Substitutions in a nanobody against a MerR family transcriptional regulator

The target is a MerR family transcriptional regulator from Actinomycetota.

Target sequence: MADDHGDRRRGRDGAVYVISVAAELAGMHPQTLRAYERSGLVSPERSSGNVRRYSDADVERLHQIQDLTSQGLNLIGVKMVLELRGRLAAAQQRIARLESELERMADRLRDEVAAAHREHRHELVPVSRGAIEIWRKYDR

Starting nanobody, numbered sequentially along the chain: QVQLVESGGGLVQAGGSLRLSCAASGFTVSLADMYWYRQAPGKEREWVAAILAGGDITEYADSVKGRFTISRDNAKNTVYLQMNSLKPEDTAVYYCYVYRGSPYWGQGTQVTVSA

Computed backbone of the complex, before any changes:
Amino acid sequence: MADDHGDRRRGRDGAVYVISVAAELAGMHPQTLRAYERSGLVSPERSSGNVRRYSDADVERLHQIQDLTSQGLNLIGVKMVLELRGRLAAAQQRIARLESELERMADRLRDEVAAAHREHRHELVPVSRGAIEIWRKYDR
Amino acid sequence: QVQLVESGGGLVQAGGSLRLSCAASGFTVSLADMYWYRQAPGKEREWVAAILAGGDITEYADSVKGRFTISRDNAKNTVYLQMNSLKPEDTAVYYCYVYRGSPYWGQGTQVTVSA
Repeated sequence: MADDHGDRRRGRDGAVYVISVAAELAGMHPQTLRAYERSGLVSPERSSGNVRRYSDADVERLHQIQDLTSQGLNLIGVKMVLELRGRLAAAQQRIARLESELERMADRLRDEVAAAHREHRHELVPVSRGAIEIWRKYDR
Repeated sequence: QVQLVESGGGLVQAGGSLRLSCAASGFTVSLADMYWYRQAPGKEREWVAAILAGGDITEYADSVKGRFTISRDNAKNTVYLQMNSLKPEDTAVYYCYVYRGSPYWGQGTQVTVSA
């Protein structure tokens, strides 16, 4: 099984846009984007020379802010929803990782039990993953 | 279905006042960032003022700060631009703007400030 480290939108986290371009992509004026930053709704990186740099993820967040306000949320409400969405995504990811680890541990345990049965009885019915198989005689 | 209709423009003497209106339909003005822009003849369209969704945060261009006030009346679904201490350089067509998945502009209203 390949571990999908790329599912975190790796390319979208690179801060490439200056404020004028990010604002244009979001359909707003740079002063409005600065107001959202002051309100804590977006946190762009700063390059050398203290220039704001926005990522694709930051632009997507600006669109999410616009979508949530269009539904009637004030900015405090938008901030709460975006935080909760992030926490939910993180929790879902953790659950998926734990479920995968449990499956791997269950498979190892099944293999160990099968090996133990082979060492103690030649007439034991073998057990394998995904299907029930009858052990052939494996004495020891 | 998003429409913006500006009104209230006209001719006014320097030092005078004027209030522009932007009547909106197809969305609720309090739920979107609302903007005023202006364009003088032969010049690029420039931003004037904004009022943010979900609150009363307002922002202004330096050239109008202290003289212009953006506001909205949610009952009338209308955004206003109160312009005081008008100068001849404020002469322009004034546009209302909103972004709702795509940009929407009004047709504009002419403001002319005579010396």

All structures and changes in binding described here are computed predictions, not measurements.

Relative to the starting nanobody, our first template, Asp33Trp + Tyr99Ser makes the predicted interaction much weaker. In the template, Asp33 in CDR1 hydrogen-bonds to target Tyr36, while Tyr99 in CDR3 lies against target Ala26, Gly27, His63 and Gln66. The variant cannot be placed reliably, and either the added bulk or the lost ring could be responsible.

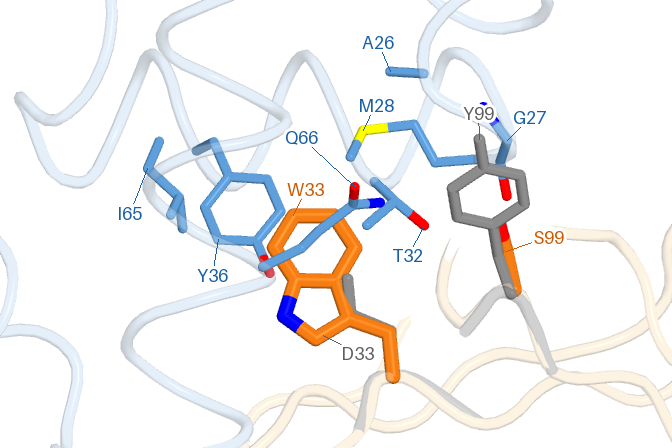
Asp33Trp + Tyr99Ser laid onto the template's pose near target Ala26, Gly27, Tyr36 and Gln66, with old side chains gray, new ones orange and target residues blue. Here and below, any dashes link polar atoms that lie close in one sampled model; the text goes by what most predictions agree on, which may be fewer bonds.

Predicted binding after Leu52Ile is sharply reduced. Leu52 in CDR2 rests on target Thr32 and Tyr36, and with isoleucine no convincing complex emerges. Since the two side chains are isomers, I suspect shape: branching closer to the backbone may fit this helical surface poorly.

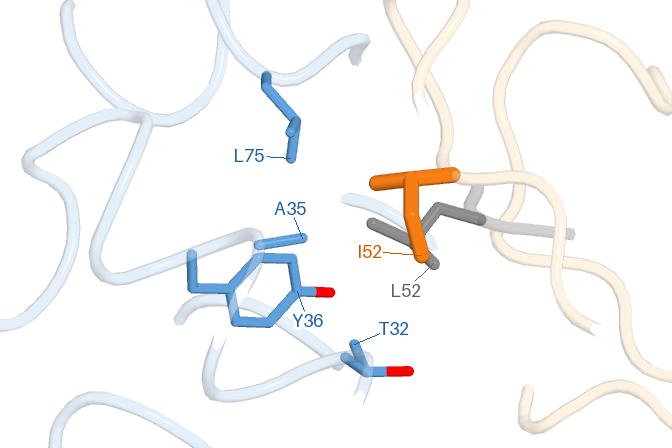
Leu52Ile beside target Thr32, Ala35, Tyr36 and Leu75.

The binder with Tyr35Glu + Tyr99Met is predicted to fall far short of the template. Tyr35 in CDR1 contacts target Met28, His29 and Thr32, hydrogen-bonding to the His29 backbone and to Thr32. With both rings gone the binding mode is uncertain, and their contributions cannot be separated.

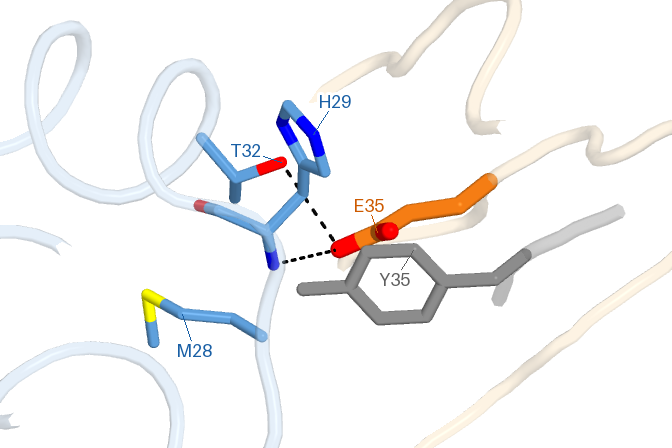
Tyr35Glu beside target Met28, His29 and Thr32.

Relative to the template, Leu31Asn makes the modelled interaction stronger. Leu31 in CDR1 simply leans on target Ser70 and Gly72. Asn31 keeps the Ser70 contact and hydrogen-bonds to that residue's backbone, while its own backbone bonds to target Thr69 and Ser70. A small amide probably suits the exposed backbone groups near the end of this helix. Asn31 joins the template.

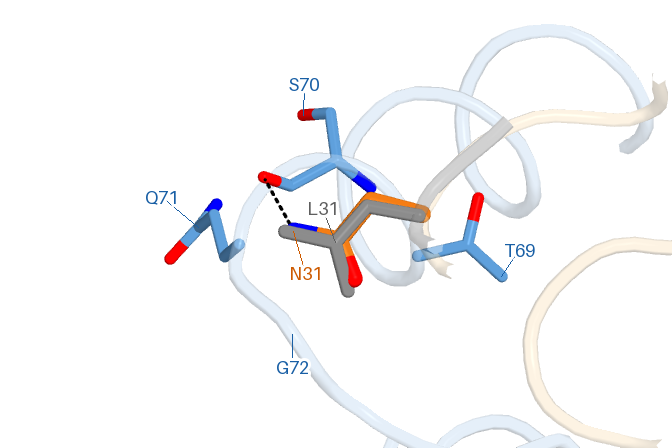
Leu31Asn beside target Thr69, Ser70, Gln71 and Gly72.

Computed binding after Tyr35Ile is greatly reduced, and the nanobody has no well-defined position. Isoleucine is hydrophobic but has neither ring nor hydroxyl, which suggests that nonpolar bulk cannot replace tyrosine's packing and hydrogen bonds at target His29 and Thr32.

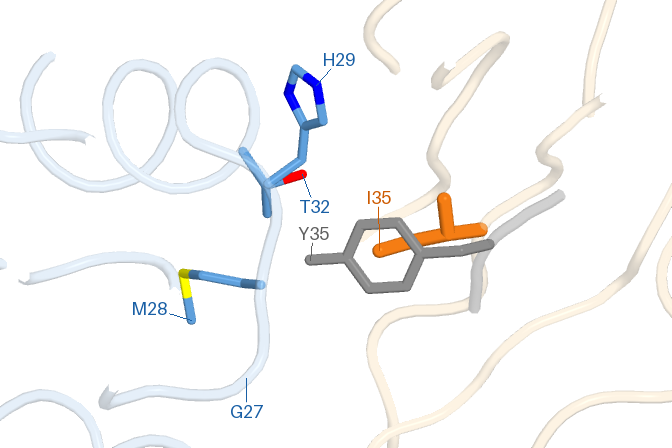
Tyr35Ile beside target Gly27, Met28, His29 and Thr32.

The binder with Glu59Tyr is expected to underperform the template by a wide margin. Glu59 in CDR2 touches target Gln31 and Ala35 and forms a salt bridge with target Arg38. The variant gives no dependable complex, plausibly because a larger, neutral side chain gives up that charge pairing.

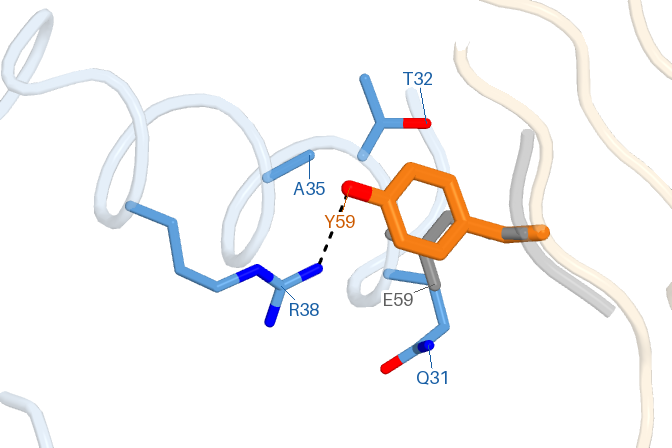
Glu59Tyr beside target Gln31, Ala35 and Arg38.

Compared with the template, Tyr99Asn makes the predicted interaction much weaker. Where tyrosine spans target Ala26, Gly27, His63 and Gln66, asparagine only grazes Gly27. Binder Asp33 also loses its packing against target Tyr36, as does binder Tyr35 against target Met28 and Thr32, so the ring may help seat the whole interface. A new backbone hydrogen bond between binder Gly54 and target Leu75 does not compensate.

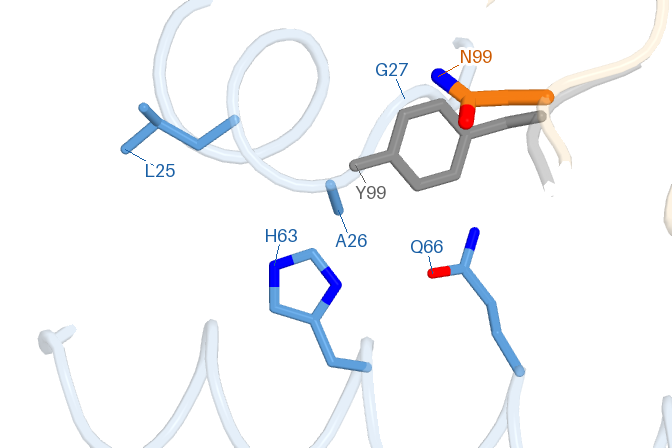
Tyr99Asn beside target Ala26, Gly27, His63 and Gln66.

Modelled binding after Tyr97Phe drops steeply. Tyr97 in CDR3 sits against target Gly27 and hydrogen-bonds to its backbone. Removing just the hydroxyl leaves the docking unresolved, which hints that the polar tip matters here.

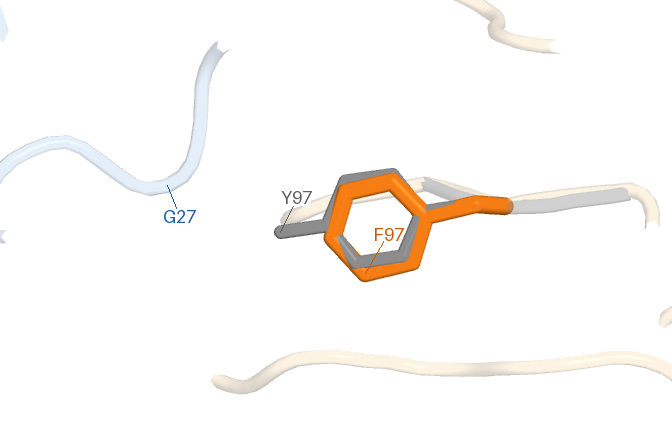
Tyr97Phe laid onto the template's pose near target Gly27.

The binder with Tyr97Lys underperforms the template in the prediction. Lys97 makes no lasting target contact, and binder Tyr99 loses target His63, although binder Leu52 picks up target Ala35. The missing bond to target Gly27 is again a plausible cost, but the contacts do not explain why lysine does less harm than phenylalanine.

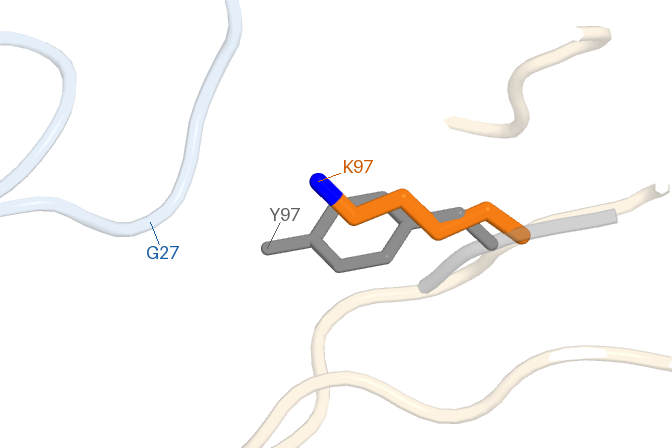
Tyr97Lys beside target Gly27.

Relative to the template, Tyr99Arg + Arg100Tyr makes the computed interaction far weaker. The swap puts a charge where binder Tyr99 covers target Ala26 and Gly27, and a ring where binder Arg100 touches target Ser70. No trustworthy arrangement results, so a tyrosine one position along apparently cannot stand in, though neither substitution is isolated.

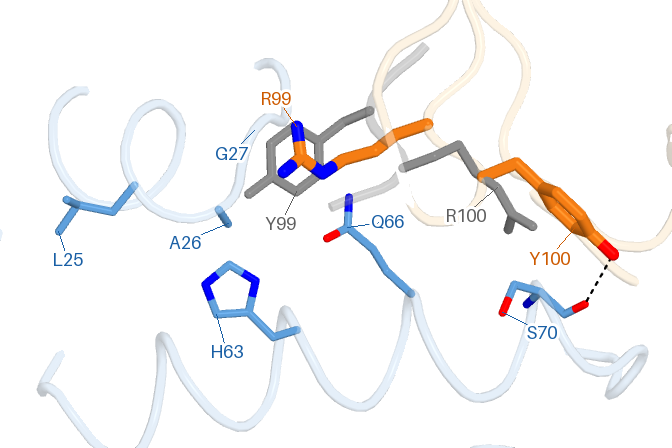
Tyr99Arg + Arg100Tyr beside target Ala26, Gly27, His63, Gln66 and Ser70.

Predicted binding after Asn31Leu + Arg100Lys is heavily reduced, with no clear placement on the target. The reversion removes the amide that bonds to target Ser70, and lysine alters a second contact with that residue. Because the starting nanobody docks with Leu31, Lys100 probably contributes to the loss.

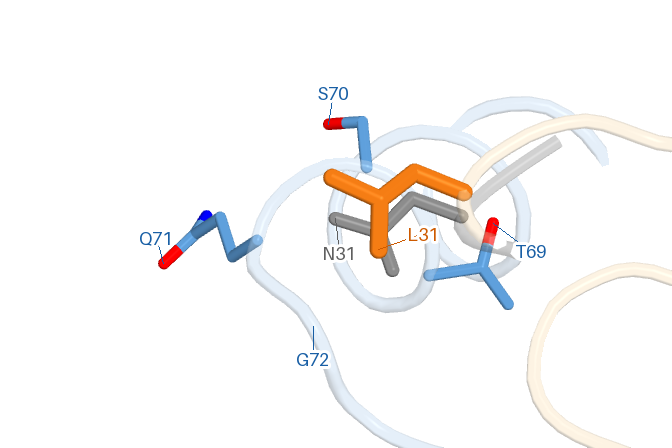
Asn31Leu beside target Thr69, Ser70, Gln71 and Gly72.

The binder with Tyr99Trp is predicted to bind less well than the template. Of tyrosine's partners, tryptophan keeps only target Gly27, and binder Tyr97 stops packing there. Binder Leu52 and Gly54 gain contacts with target Leu75 without making up the difference. Aromatic character alone seems insufficient at position 99.

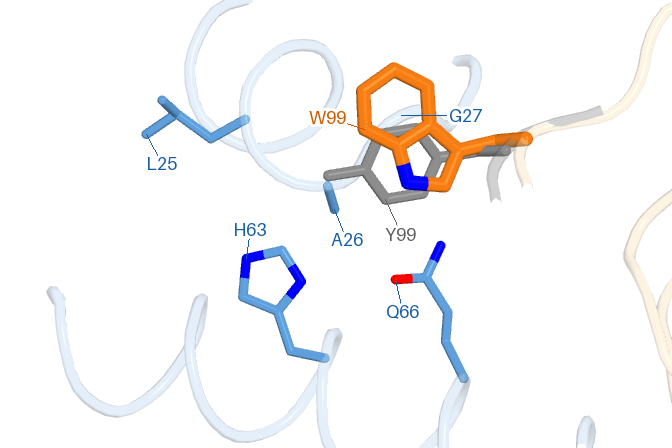
Tyr99Trp beside target Ala26, Gly27, His63 and Gln66.

Against the template, Asp33Pro + Leu52Ile makes the modelled interaction much weaker. Both original residues touch target Tyr36, and the variant finds no reliable orientation. Proline cannot supply aspartate's hydrogen bond, but Leu52Ile is very damaging alone, so proline's own effect is unknown.

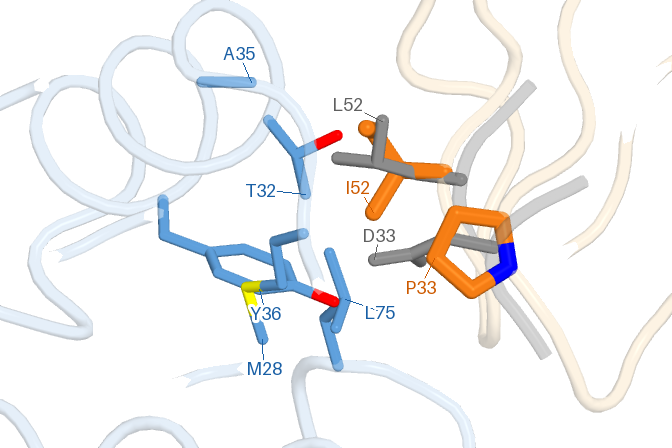
Asp33Pro + Leu52Ile beside target Met28, Thr32, Tyr36 and Leu75.

Expected binding after Asp33Trp alone is greatly reduced. Even with binder Tyr99 intact, the complex cannot be modelled with confidence. The large indole probably crowds the space where aspartate bonds to target Tyr36.

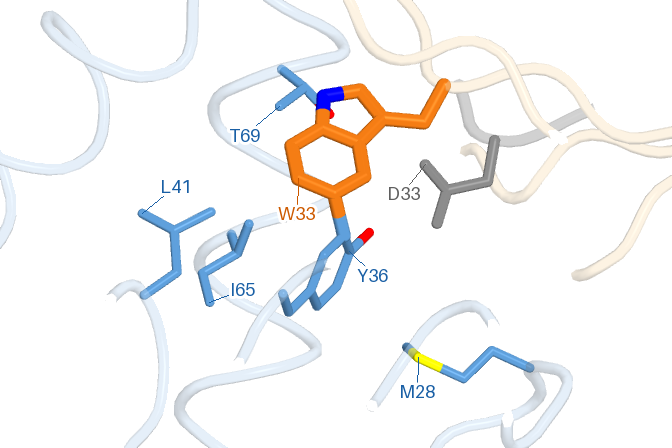
Asp33Trp beside target Met28, Tyr36, Ile65 and Thr69.

The binder with Asp33Trp + Tyr35Glu trails far behind the template in predicted binding. The side chains that bond to target Tyr36, His29 and Thr32 are replaced together, and no credible binding mode remains. Any room freed at binder position 35 evidently fails to rescue the tryptophan.

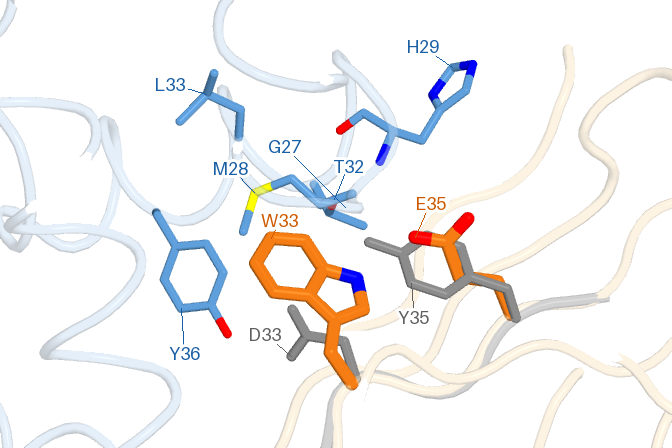
Asp33Trp + Tyr35Glu laid onto the template's pose near target Met28, His29, Thr32 and Tyr36.

Relative to the template, Asp33Asn makes the predicted interaction stronger. Asn33 keeps the hydrogen bond to target Tyr36, though not the packing, and binder Gly54 gains a backbone bond to target Leu75. Meanwhile binder Asn31 loses its bond to target Thr69, and binder Tyr35 and Glu59 lose packing against target Thr32 and Ala35, respectively. The Gly54 bond also appears in weaker variants, so the contacts do not fully explain the gain. Perhaps a neutral amide is easier to bury than a carboxylate. Asn33 is carried forward.

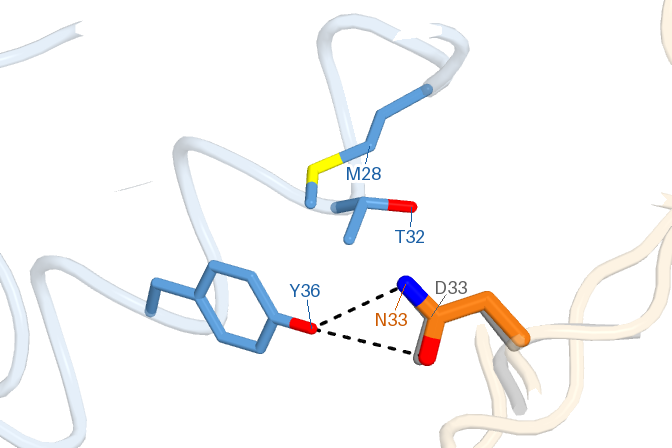
Asp33Asn beside target Met28, Thr32 and Tyr36.

Computed binding after Leu52Phe falls sharply, and the nanobody's placement becomes uncertain. The ring may be too large for leucine's spot against target Thr32 and Tyr36. Together with the isoleucine result, this suggests a site that selects for shape as well as hydrophobicity.

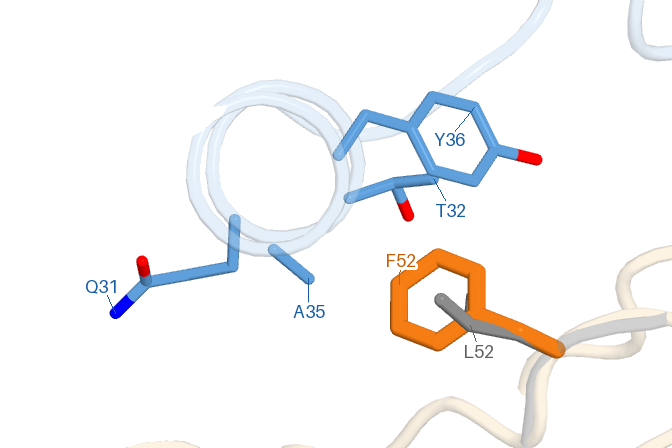
Leu52Phe laid onto the template's pose near target Thr32, Ala35 and Tyr36.

The binder with Ala32Tyr + Gly55Ser is predicted to outbind the template. Neither original residue touches the target consistently. Now Tyr32 in CDR1 lies against target Ser70, Ser55 in CDR2 meets target Leu75, and binder Asn31 regains its backbone bond to target Thr69. The pair seems to extend the interface, though neither can be credited separately. Both are kept.

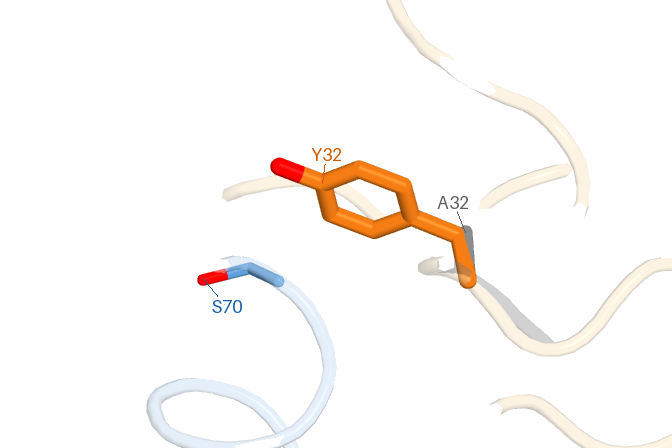
Ala32Tyr beside target Ser70.

The best design overall carries Leu31Asn + Ala32Tyr + Asp33Asn + Gly55Ser. Its interface is modelled with confidence, and its predicted binding is far better than that of the starting nanobody.

Final sequence: QVQLVESGGGLVQAGGSLRLSCAASGFTVSNYNMYWYRQAPGKEREWVAAILAGSDITEYADSVKGRFTISRDNAKNTVYLQMNSLKPEDTAVYYCYVYRGSPYWGQGTQVTVSA

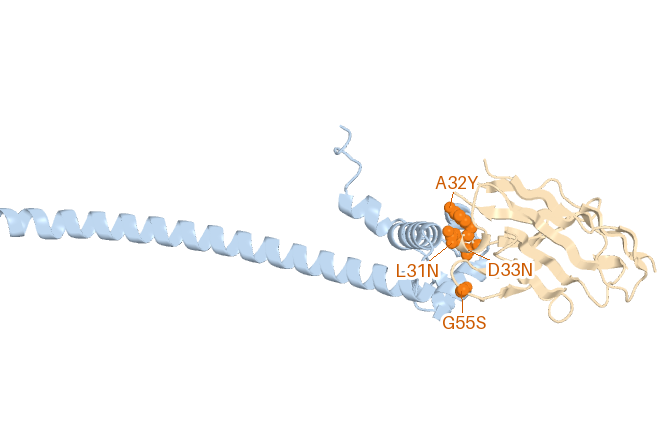
The whole final complex, with the target pale blue, the binder pale orange and the side chains that differ from the start as orange spheres.

For this target, the predictions favor keeping a closely fitted core: binder Tyr35 bonding to target His29 and Thr32, Leu52 against target Thr32 and Tyr36, acidic Glu59 opposite target Arg38, and Tyr99 over target Ala26 and Gly27. Tyrosine is also preferred at binder position 97, although its contact is not a steady feature of the final model. Framework Trp47 rests on target His29 and Gln31 but is untested.

Around that core, they favor small neutral amides at binder positions 31 and 33, bonding to the target's Ser70 backbone and Tyr36, with binder Tyr32 and Ser55 together adding contact at target Ser70 and Leu75. They argue against tryptophan at binder position 33, reshaping Leu52, trading Glu59 for a neutral ring, and replacing the tyrosines at 35, 97 or 99, where even the similar residues tried lower predicted binding.